Researcher: The target is an ArsR family transcriptional regulator from Rothia: MKPVEDQSPEVLAAVYSFGNALRLAIIRRLQDGPKFRAEIIGDLDVSWTSASHQLQYLREQGLVIAEQVPGVGRPVRYSLDPERVDEVLQAFLAYFRGDSLDAP

The starting antibody Fv, numbered sequentially along its heavy (HC) and light (LC) chains, is: VH: QVQLVQSGAEVKKPGASVKLSCKASGYTFKRPLINWVRQAPGQGLEWIGRIVPYLGTISYAQKFQGRATLTADESTSTAYMELSSLRSEDTAVYFCARLDLNYFTPPSEYWGQGTLVTVSS VL: DIQMTQSPSSLSASVGDRVTITCRASQSVRTYFNWYQQKPGKAPKLLIYAASNLQSGVPSRFSGSGSGTDFTLTISSLQPEDFATYYCQQRAGGYRTFGQGTKVEIK

A model of the two together, with the target as the first chain:
Amino acid sequence: MKPVEDQSPEVLAAVYSFGNALRLAIIRRLQDGPKFRAEIIGDLDVSWTSASHQLQYLREQGLVIAEQVPGVGRPVRYSLDPERVDEVLQAFLAYFRGDSLDAP
Amino acid sequence: QVQLVQSGAEVKKPGASVKLSCKASGYTFKRPLINWVRQAPGQGLEWIGRIVPYLGTISYAQKFQGRATLTADESTSTAYMELSSLRSEDTAVYFCARLDLNYFTPPSEYWGQGTLVTVSS
Amino acid sequence: DIQMTQSPSSLSASVGDRVTITCRASQSVRTYFNWYQQKPGKAPKLLIYAASNLQSGVPSRFSGSGSGTDFTLTISSLQPEDFATYYCQQRAGGYRTFGQGTKVEIK
Repeated sequence: MKPVEDQSPEVLAAVYSFGNALRLAIIRRLQDGPKFRAEIIGDLDVSWTSASHQLQYLREQGLVIAEQVPGVGRPVRYSLDPERVDEVLQAFLAYFRGDSLDAP
Repeated sequence: QVQLVQSGAEVKKPGASVKLSCKASGYTFKRPLINWVRQAPGQGLEWIGRIVPYLGTISYAQKFQGRATLTADESTSTAYMELSSLRSEDTAVYFCARLDLNYFTPPSEYWGQGTLVTVSS
Repeated sequence: DIQMTQSPSSLSASVGDRVTITCRASQSVRTYFNWYQQKPGKAPKLLIYAASNLQSGVPSRFSGSGSGTDFTLTISSLQPEDFATYYCQQRAGGYRTFGQGTKVEIK
């Protein structure tokens, strides 16, 4: 069964990423540049396990890129994929506005 | 409309460096991505790297890691690409491409007209 | 780096023909994938973004399909102005790779 009203993968990515407060906060904190996990969590009242799961979900949607950098403990640096973020947001807004779901 | 003005043609000897510029004019959004792409005579397109100034991120193709340096001056809307240790196979037309992102319309992609860099003895 | 392999390298076709160009990625790029057109002496022009989305101002005879590793550009009815070289490009993870190009010549 298709998602409701032909919701594309991009529309669904928006619903589950932007519609989750913690995931949205992570996206917001990455808007000014790459960060390590500790910097992303910072003063958020969340467990490391929960934050890690949310980061994994955002990576699976292509919204967040993780790169392992040199250093003790194999630190991972996270950043936004700006093109994917734009695609997901635009797909959500088009669907929300009732724009055509199919090309003619 | 955004227009990209690239710096002029260069003639270089092997072993030298070149620094190319790409200036955007017109109305621009504050979320640019700038890609650099080259094309040797009679050859296909080759991606060099991308800089995203507002995110502070830079990516290079493996082939150019260590030789190419991308920078940007957001105050003048100018991107730069420097290529060091030039060889004859670096002879090519070098393009900049700017993608301005916004939340409400599909992004617009703009290309400069290219800069010819000739590397010869 | 992800390798992109286009097929064919060149083709000749008549006005009105249906033309299909394929591109294969060495690993999944999901839909982080574009098609470009380049005419001689000009900069490349974006035709299709995110695998299947038509860029503004691009005629509807162009379409793109595919995801993962296999992608197709289709021109439903070739026109004289479609004589050009076509490039696929992946853009996963902030990196880009072009295919080698497909030259389309009009008979």

Modeller: All structures and binding outcomes here are computed predictions, not measurements.

Researcher: What does HC T57A + LC R91T do?

Modeller: HC Thr57 rests against target Pro34, while LC Arg91 forms salt bridges with target Asp81, Glu83 and Glu87. The mutant is expected to be a weaker binder. HC Ala57 makes no lasting contact, and LC Thr91 hydrogen-bonds to target Arg84. Removing a positive charge from an acidic patch may hurt, though either substitution could be responsible.

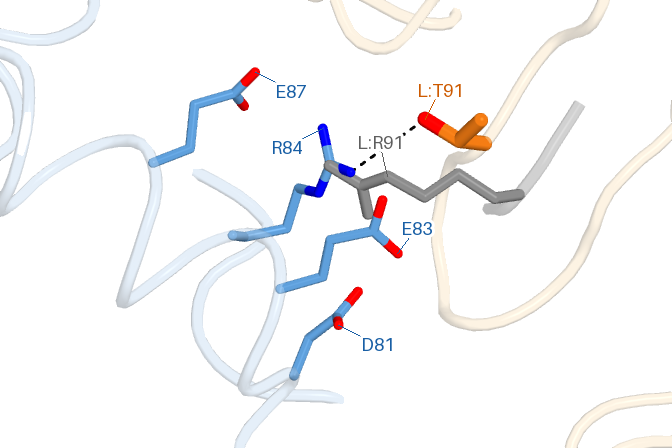
LC R91T beside target Asp81, Glu83, Arg84 and Glu87, with the old side chain gray, the new one orange and target residues blue. Dashes in these pictures mark polar contacts in a single prediction; the text counts only contacts that most of the models share.

Researcher: And LC G93N?

Modeller: LC Gly93 grazes target Ile65 and Asp81. Expected binding is about the same. The asparagine only brushes Ile65, apparently adding little useful surface.

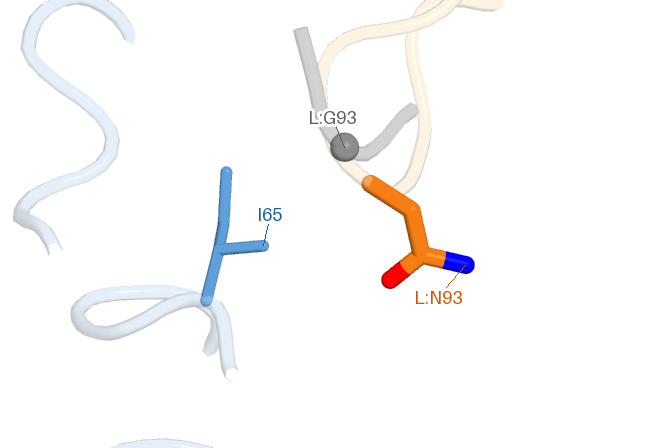
LC G93N near target Ile65.

Researcher: What about HC R31I + LC G94E?

Modeller: HC Arg31 hydrogen-bonds to target Gln31, and LC Gly94 skims target Ile65. A much weaker binder is expected. No reliable pose emerges, so the lost hydrogen-bond donor and the added acid near an acidic surface are only possible causes.

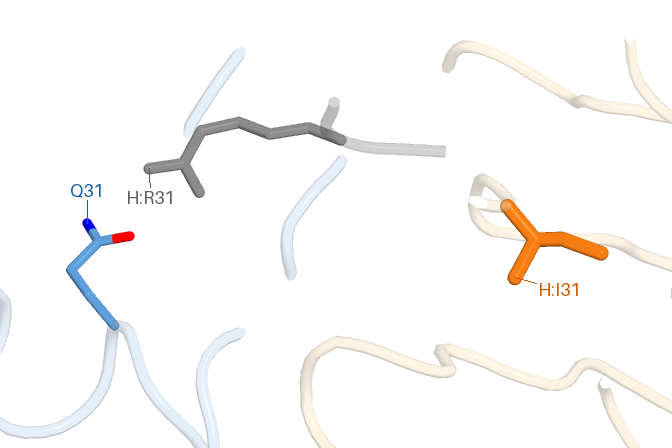
HC R31I laid onto the earlier design's pose, with target Gln31.

Researcher: How does LC G93A fare?

Modeller: This again replaces the glycine beside target Ile65 and Asp81, and is expected to be an equally strong binder. Alanine keeps both faint contacts, suggesting room for a small side chain but little reward.

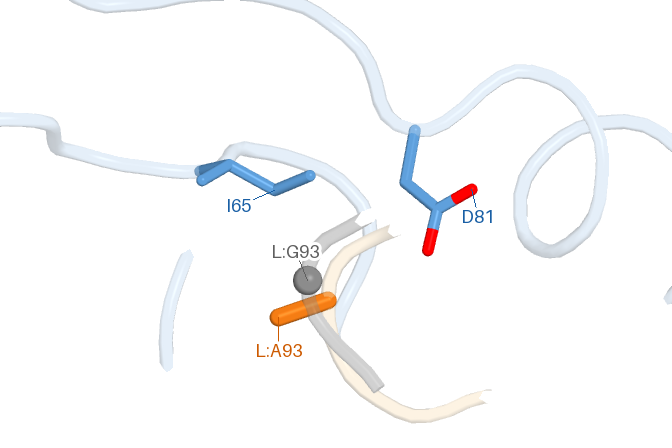
LC G93A near target Ile65 and Asp81.

Researcher: What happens with HC L101N + HC Y103M?

Modeller: In the third HC binding loop, Leu101 lies against target Pro82 and Asp86, and Tyr103 against target Leu89. This pair is expected to give a far weaker binder. Its placement is uncertain. Losing nonpolar and aromatic packing along this target helix is a plausible cause, but the two effects cannot be separated.

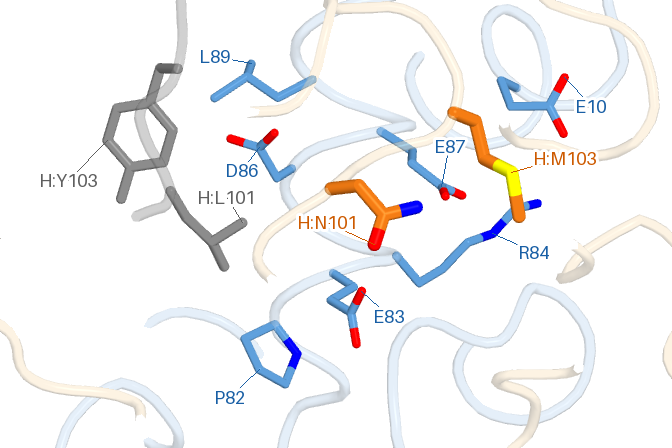
HC L101N + HC Y103M laid onto the earlier design's pose, with target residues including Pro82, Asp86 and Leu89.

Researcher: And HC R50M?

Modeller: HC Arg50 forms a salt bridge with target Glu83. Predicted binding hardly changes. Methionine has no stable contact, but HC Leu55 gains contacts with target Gly33 and Leu80, and HC Leu101 with target Glu83, which may compensate.

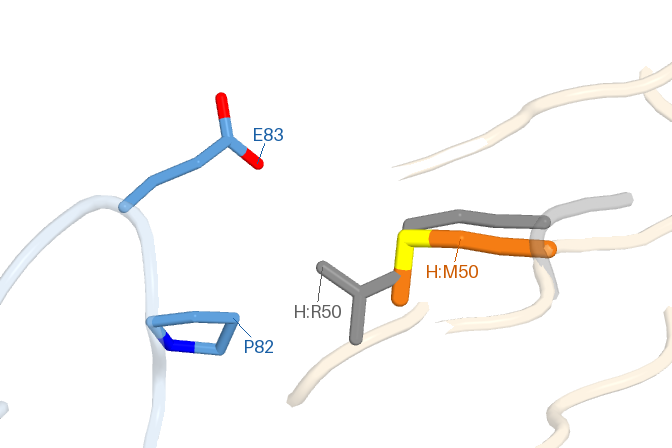
HC R50M near target Pro82 and Glu83.

Researcher: What does HC L99I do?

Modeller: HC Leu99 sits against target Glu83. A comparable binder is expected. Isoleucine scarcely reaches that glutamate, and LC Arg91 loses its bridges to target Asp81 and Glu83. New contacts, including a bridge from HC Arg50 to target Asp81, may offset this.

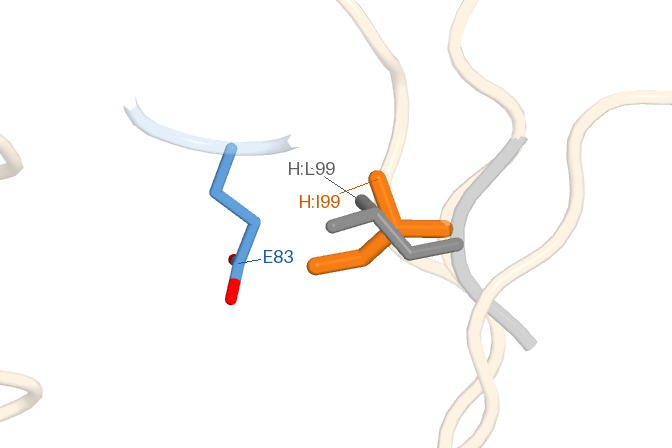
HC L99I beside target Glu83.

Researcher: And HC L99H + LC Y95K?

Modeller: Besides that leucine on target Glu83, this replaces LC Tyr95, which lightly touches target Glu67. The result is expected to be a weaker binder. Without a dependable pose, contacts cannot explain why.

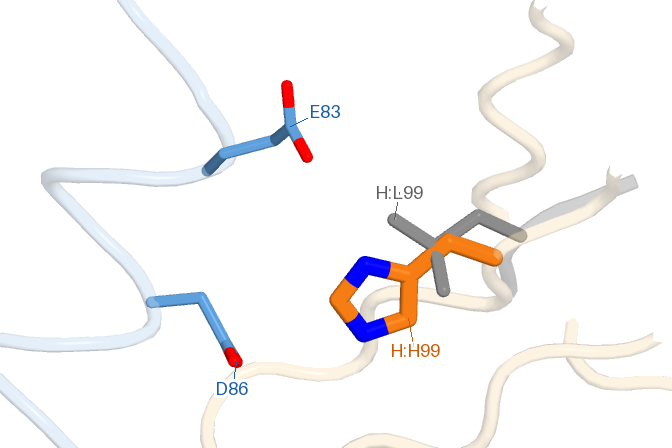
HC L99H near target Glu83 and Asp86.

Researcher: How about HC L55R + HC L101F?

Modeller: The two leucines flank target Pro82, with HC Leu55 also touching target Gln31 and HC Leu101 target Asp86. The mutant is expected to be a much weaker binder. It cannot be placed confidently, though either larger side chain might crowd the surface around the proline.

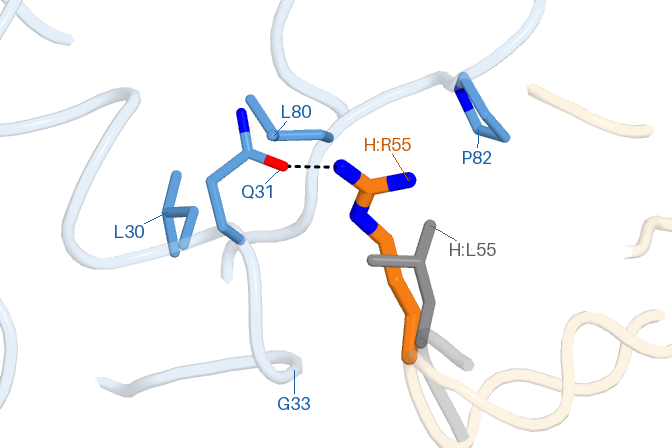
HC L55R among target Leu30, Gln31, Gly33, Leu80 and Pro82.

Researcher: What comes of LC R30E + LC Y32H?

Modeller: LC Arg30 leans on target Glu60 and hydrogen-bonds to its backbone, while LC Tyr32 covers target Gly62 and Arg84. Expected binding stays level. LC Glu30 only grazes target Glu60, while the histidine still meets target Arg84, so the contacts of LC Arg30 appear dispensable here.

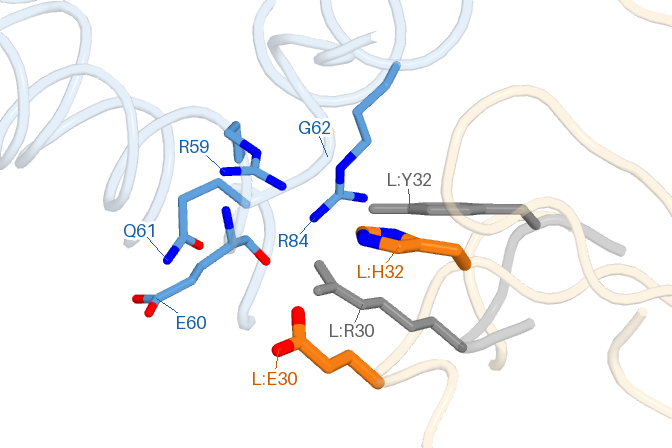
LC R30E + LC Y32H near target Glu60, Gly62 and Arg84.

Researcher: And LC Y32H alone?

Modeller: Replacing just the tyrosine over target Gly62 and Arg84 is expected to give neither a stronger nor a weaker binder. Histidine retains the Arg84 contact, suggesting that either ring serves similarly.

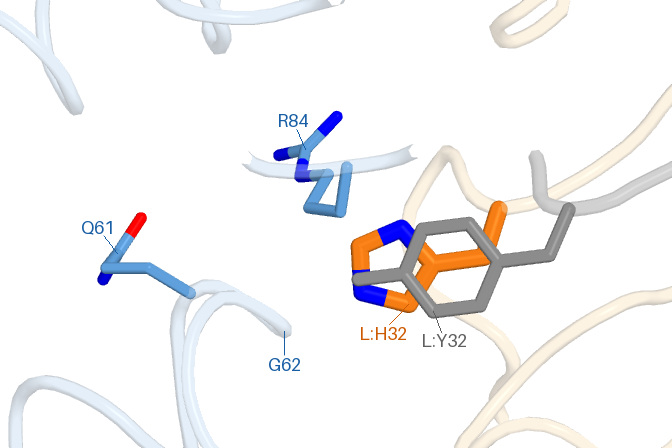
LC Y32H beside target Gln61, Gly62 and Arg84.

Researcher: What about HC L55I + HC P106S?

Modeller: HC Leu55 contacts target Gln31 and Pro82, and HC Pro106 brushes target Gln90. A weaker binder is expected, so the starting design remains the current lead. Isoleucine keeps Pro82 but loses Gln31, while serine still only skims Gln90. The branching of isoleucine may fit poorly, or losing proline may loosen its loop.

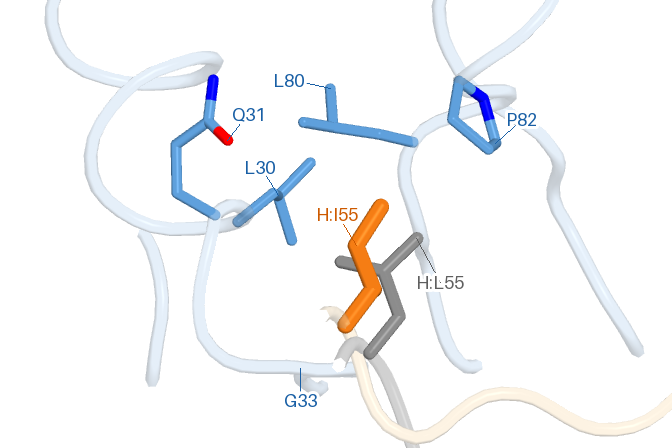
HC L55I with target residues including Gln31 and Pro82.

Researcher: How does HC L55Q + LC S52R fare?

Modeller: The same leucine on target Gln31 and Pro82 changes, along with LC Ser52, which has no steady contact. This mutant is expected to be a stronger binder and becomes the current lead. HC Gln55 fits against target Gly33 and Pro82 and hydrogen-bonds to the backbone of target Leu80, while LC Arg52 just reaches target Glu10. Glutamine may help by combining packing with a polar tip, but its contribution is not isolated.

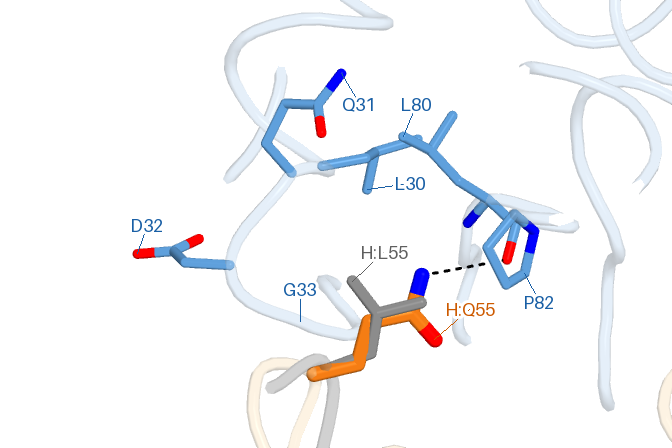
HC L55Q with target residues including Gly33, Leu80 and Pro82.

Researcher: What does LC Y32S do on that background?

Modeller: LC Tyr32 now rests on target Arg84. A much stronger binder is expected, and the substitution joins the current lead. Serine hydrogen-bonds to target Glu87 through both backbone and side chain. Nearby, LC Arg30 gains packing against target Gln61 and Arg84, and LC Thr31 against target Glu10. A small hydroxyl side chain probably lets the loop settle closer than either ring allows.

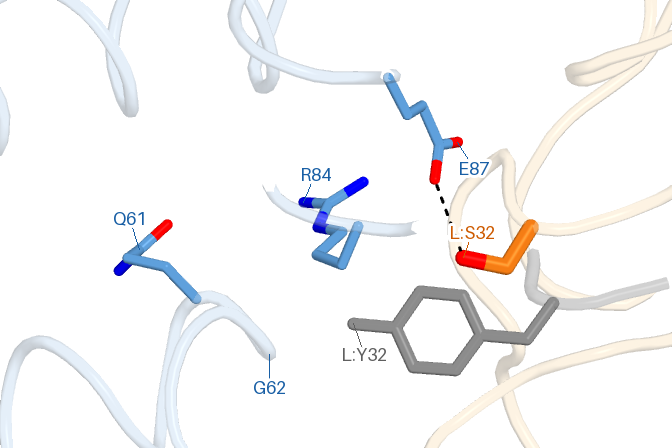
LC Y32S near target Gln61, Gly62, Arg84 and Glu87.

Researcher: And HC L33I?

Modeller: HC Leu33 touches target Glu83. The mutant is expected to be a similar binder, so leucine stays. Isoleucine keeps that contact and adds target Pro82, apparently doing much the same job.

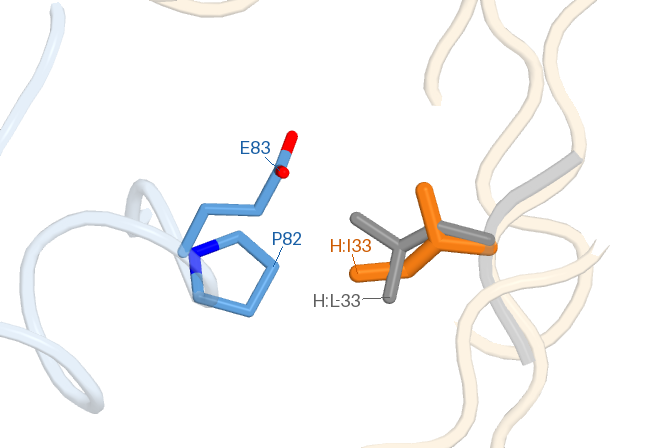
HC L33I beside target Pro82 and Glu83.

Researcher: What happens with LC R30Y + LC S32E?

Modeller: LC Arg30 bonds to the target Glu60 backbone and lies against target Gln61 and the like-charged Arg84. LC Ser32 bonds to target Glu87. The expectation is a far weaker binder. Tyrosine keeps the backbone bond and Arg84 packing. LC Glu32 bridges to target Arg84, but loses the serine's hydrogen bonds and sits near target Asp81 and Glu87. Repulsion probably outweighs the new bridge, although the tyrosine may contribute.

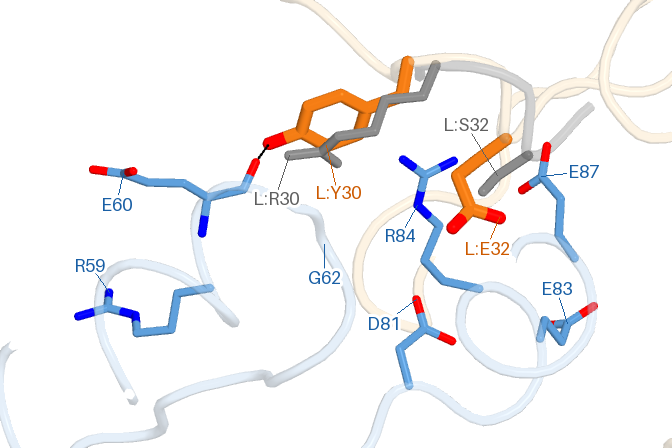
LC R30Y + LC S32E near target Glu60, Asp81, Arg84 and Glu87.

Researcher: How about HC L101N + LC S32G?

Modeller: HC Leu101 spans target Pro82, Glu83 and Asp86, while LC Ser32 holds target Glu87. This is expected to be a weaker binder than the current lead. Asparagine keeps Asp86 and bonds to the Pro82 backbone but loses Glu83, and glycine hardly touches Glu87. Reduced nonpolar packing, the missing hydroxyl or both could explain it.

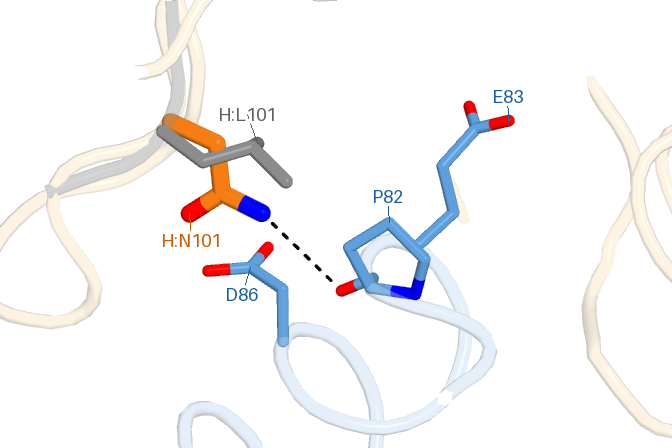
HC L101N beside target Pro82, Glu83 and Asp86.

Researcher: Which design comes out best overall?

Modeller: HC L55Q + LC Y32S + LC S52R has a confidently modelled interface and is expected to be a much stronger binder than the start: VH: QVQLVQSGAEVKKPGASVKLSCKASGYTFKRPLINWVRQAPGQGLEWIGRIVPYQGTISYAQKFQGRATLTADESTSTAYMELSSLRSEDTAVYFCARLDLNYFTPPSEYWGQGTLVTVSS VL: DIQMTQSPSSLSASVGDRVTITCRASQSVRTSFNWYQQKPGKAPKLLIYAARNLQSGVPSRFSGSGSGTDFTLTISSLQPEDFATYYCQQRAGGYRTFGQGTKVEIK

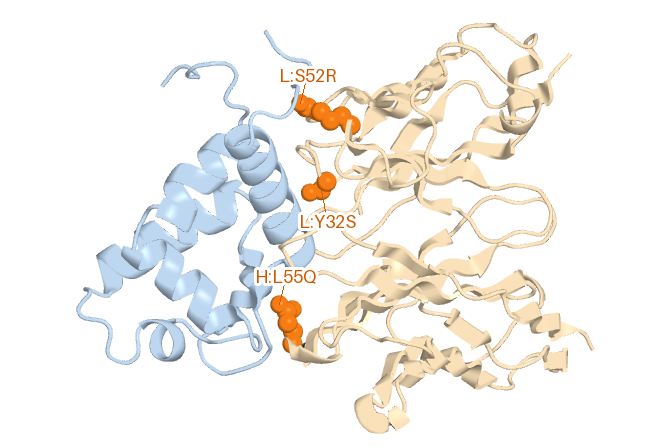
The final complex, with the target pale blue, the binder pale orange and side chains that differ from the start as orange spheres.

Researcher: What does this target want from a binder?

Modeller: The predictions favor packing and hydrogen-bond donors along the target's acidic stretch from Asp81 to Gln90. The clearest preference is a small hydroxyl side chain at LC position 32, facing target Glu87. Glutamine at HC position 55, reaching the target Leu80 backbone, is favored together with LC Arg52.

They also favor keeping nonpolar HC Leu101 and aromatic HC Tyr103 against the helix, and HC Arg31 at target Gln31, though that evidence comes from paired substitutions. LC Arg91 and LC Arg96 supply positive charge to target Glu87 and Glu83, respectively, whereas HC Arg50 appears replaceable. With the same caution about pairs, the predictions discourage acids at LC positions 32 and 94, extra bulk around target Pro82, and removing the charge of LC Arg91.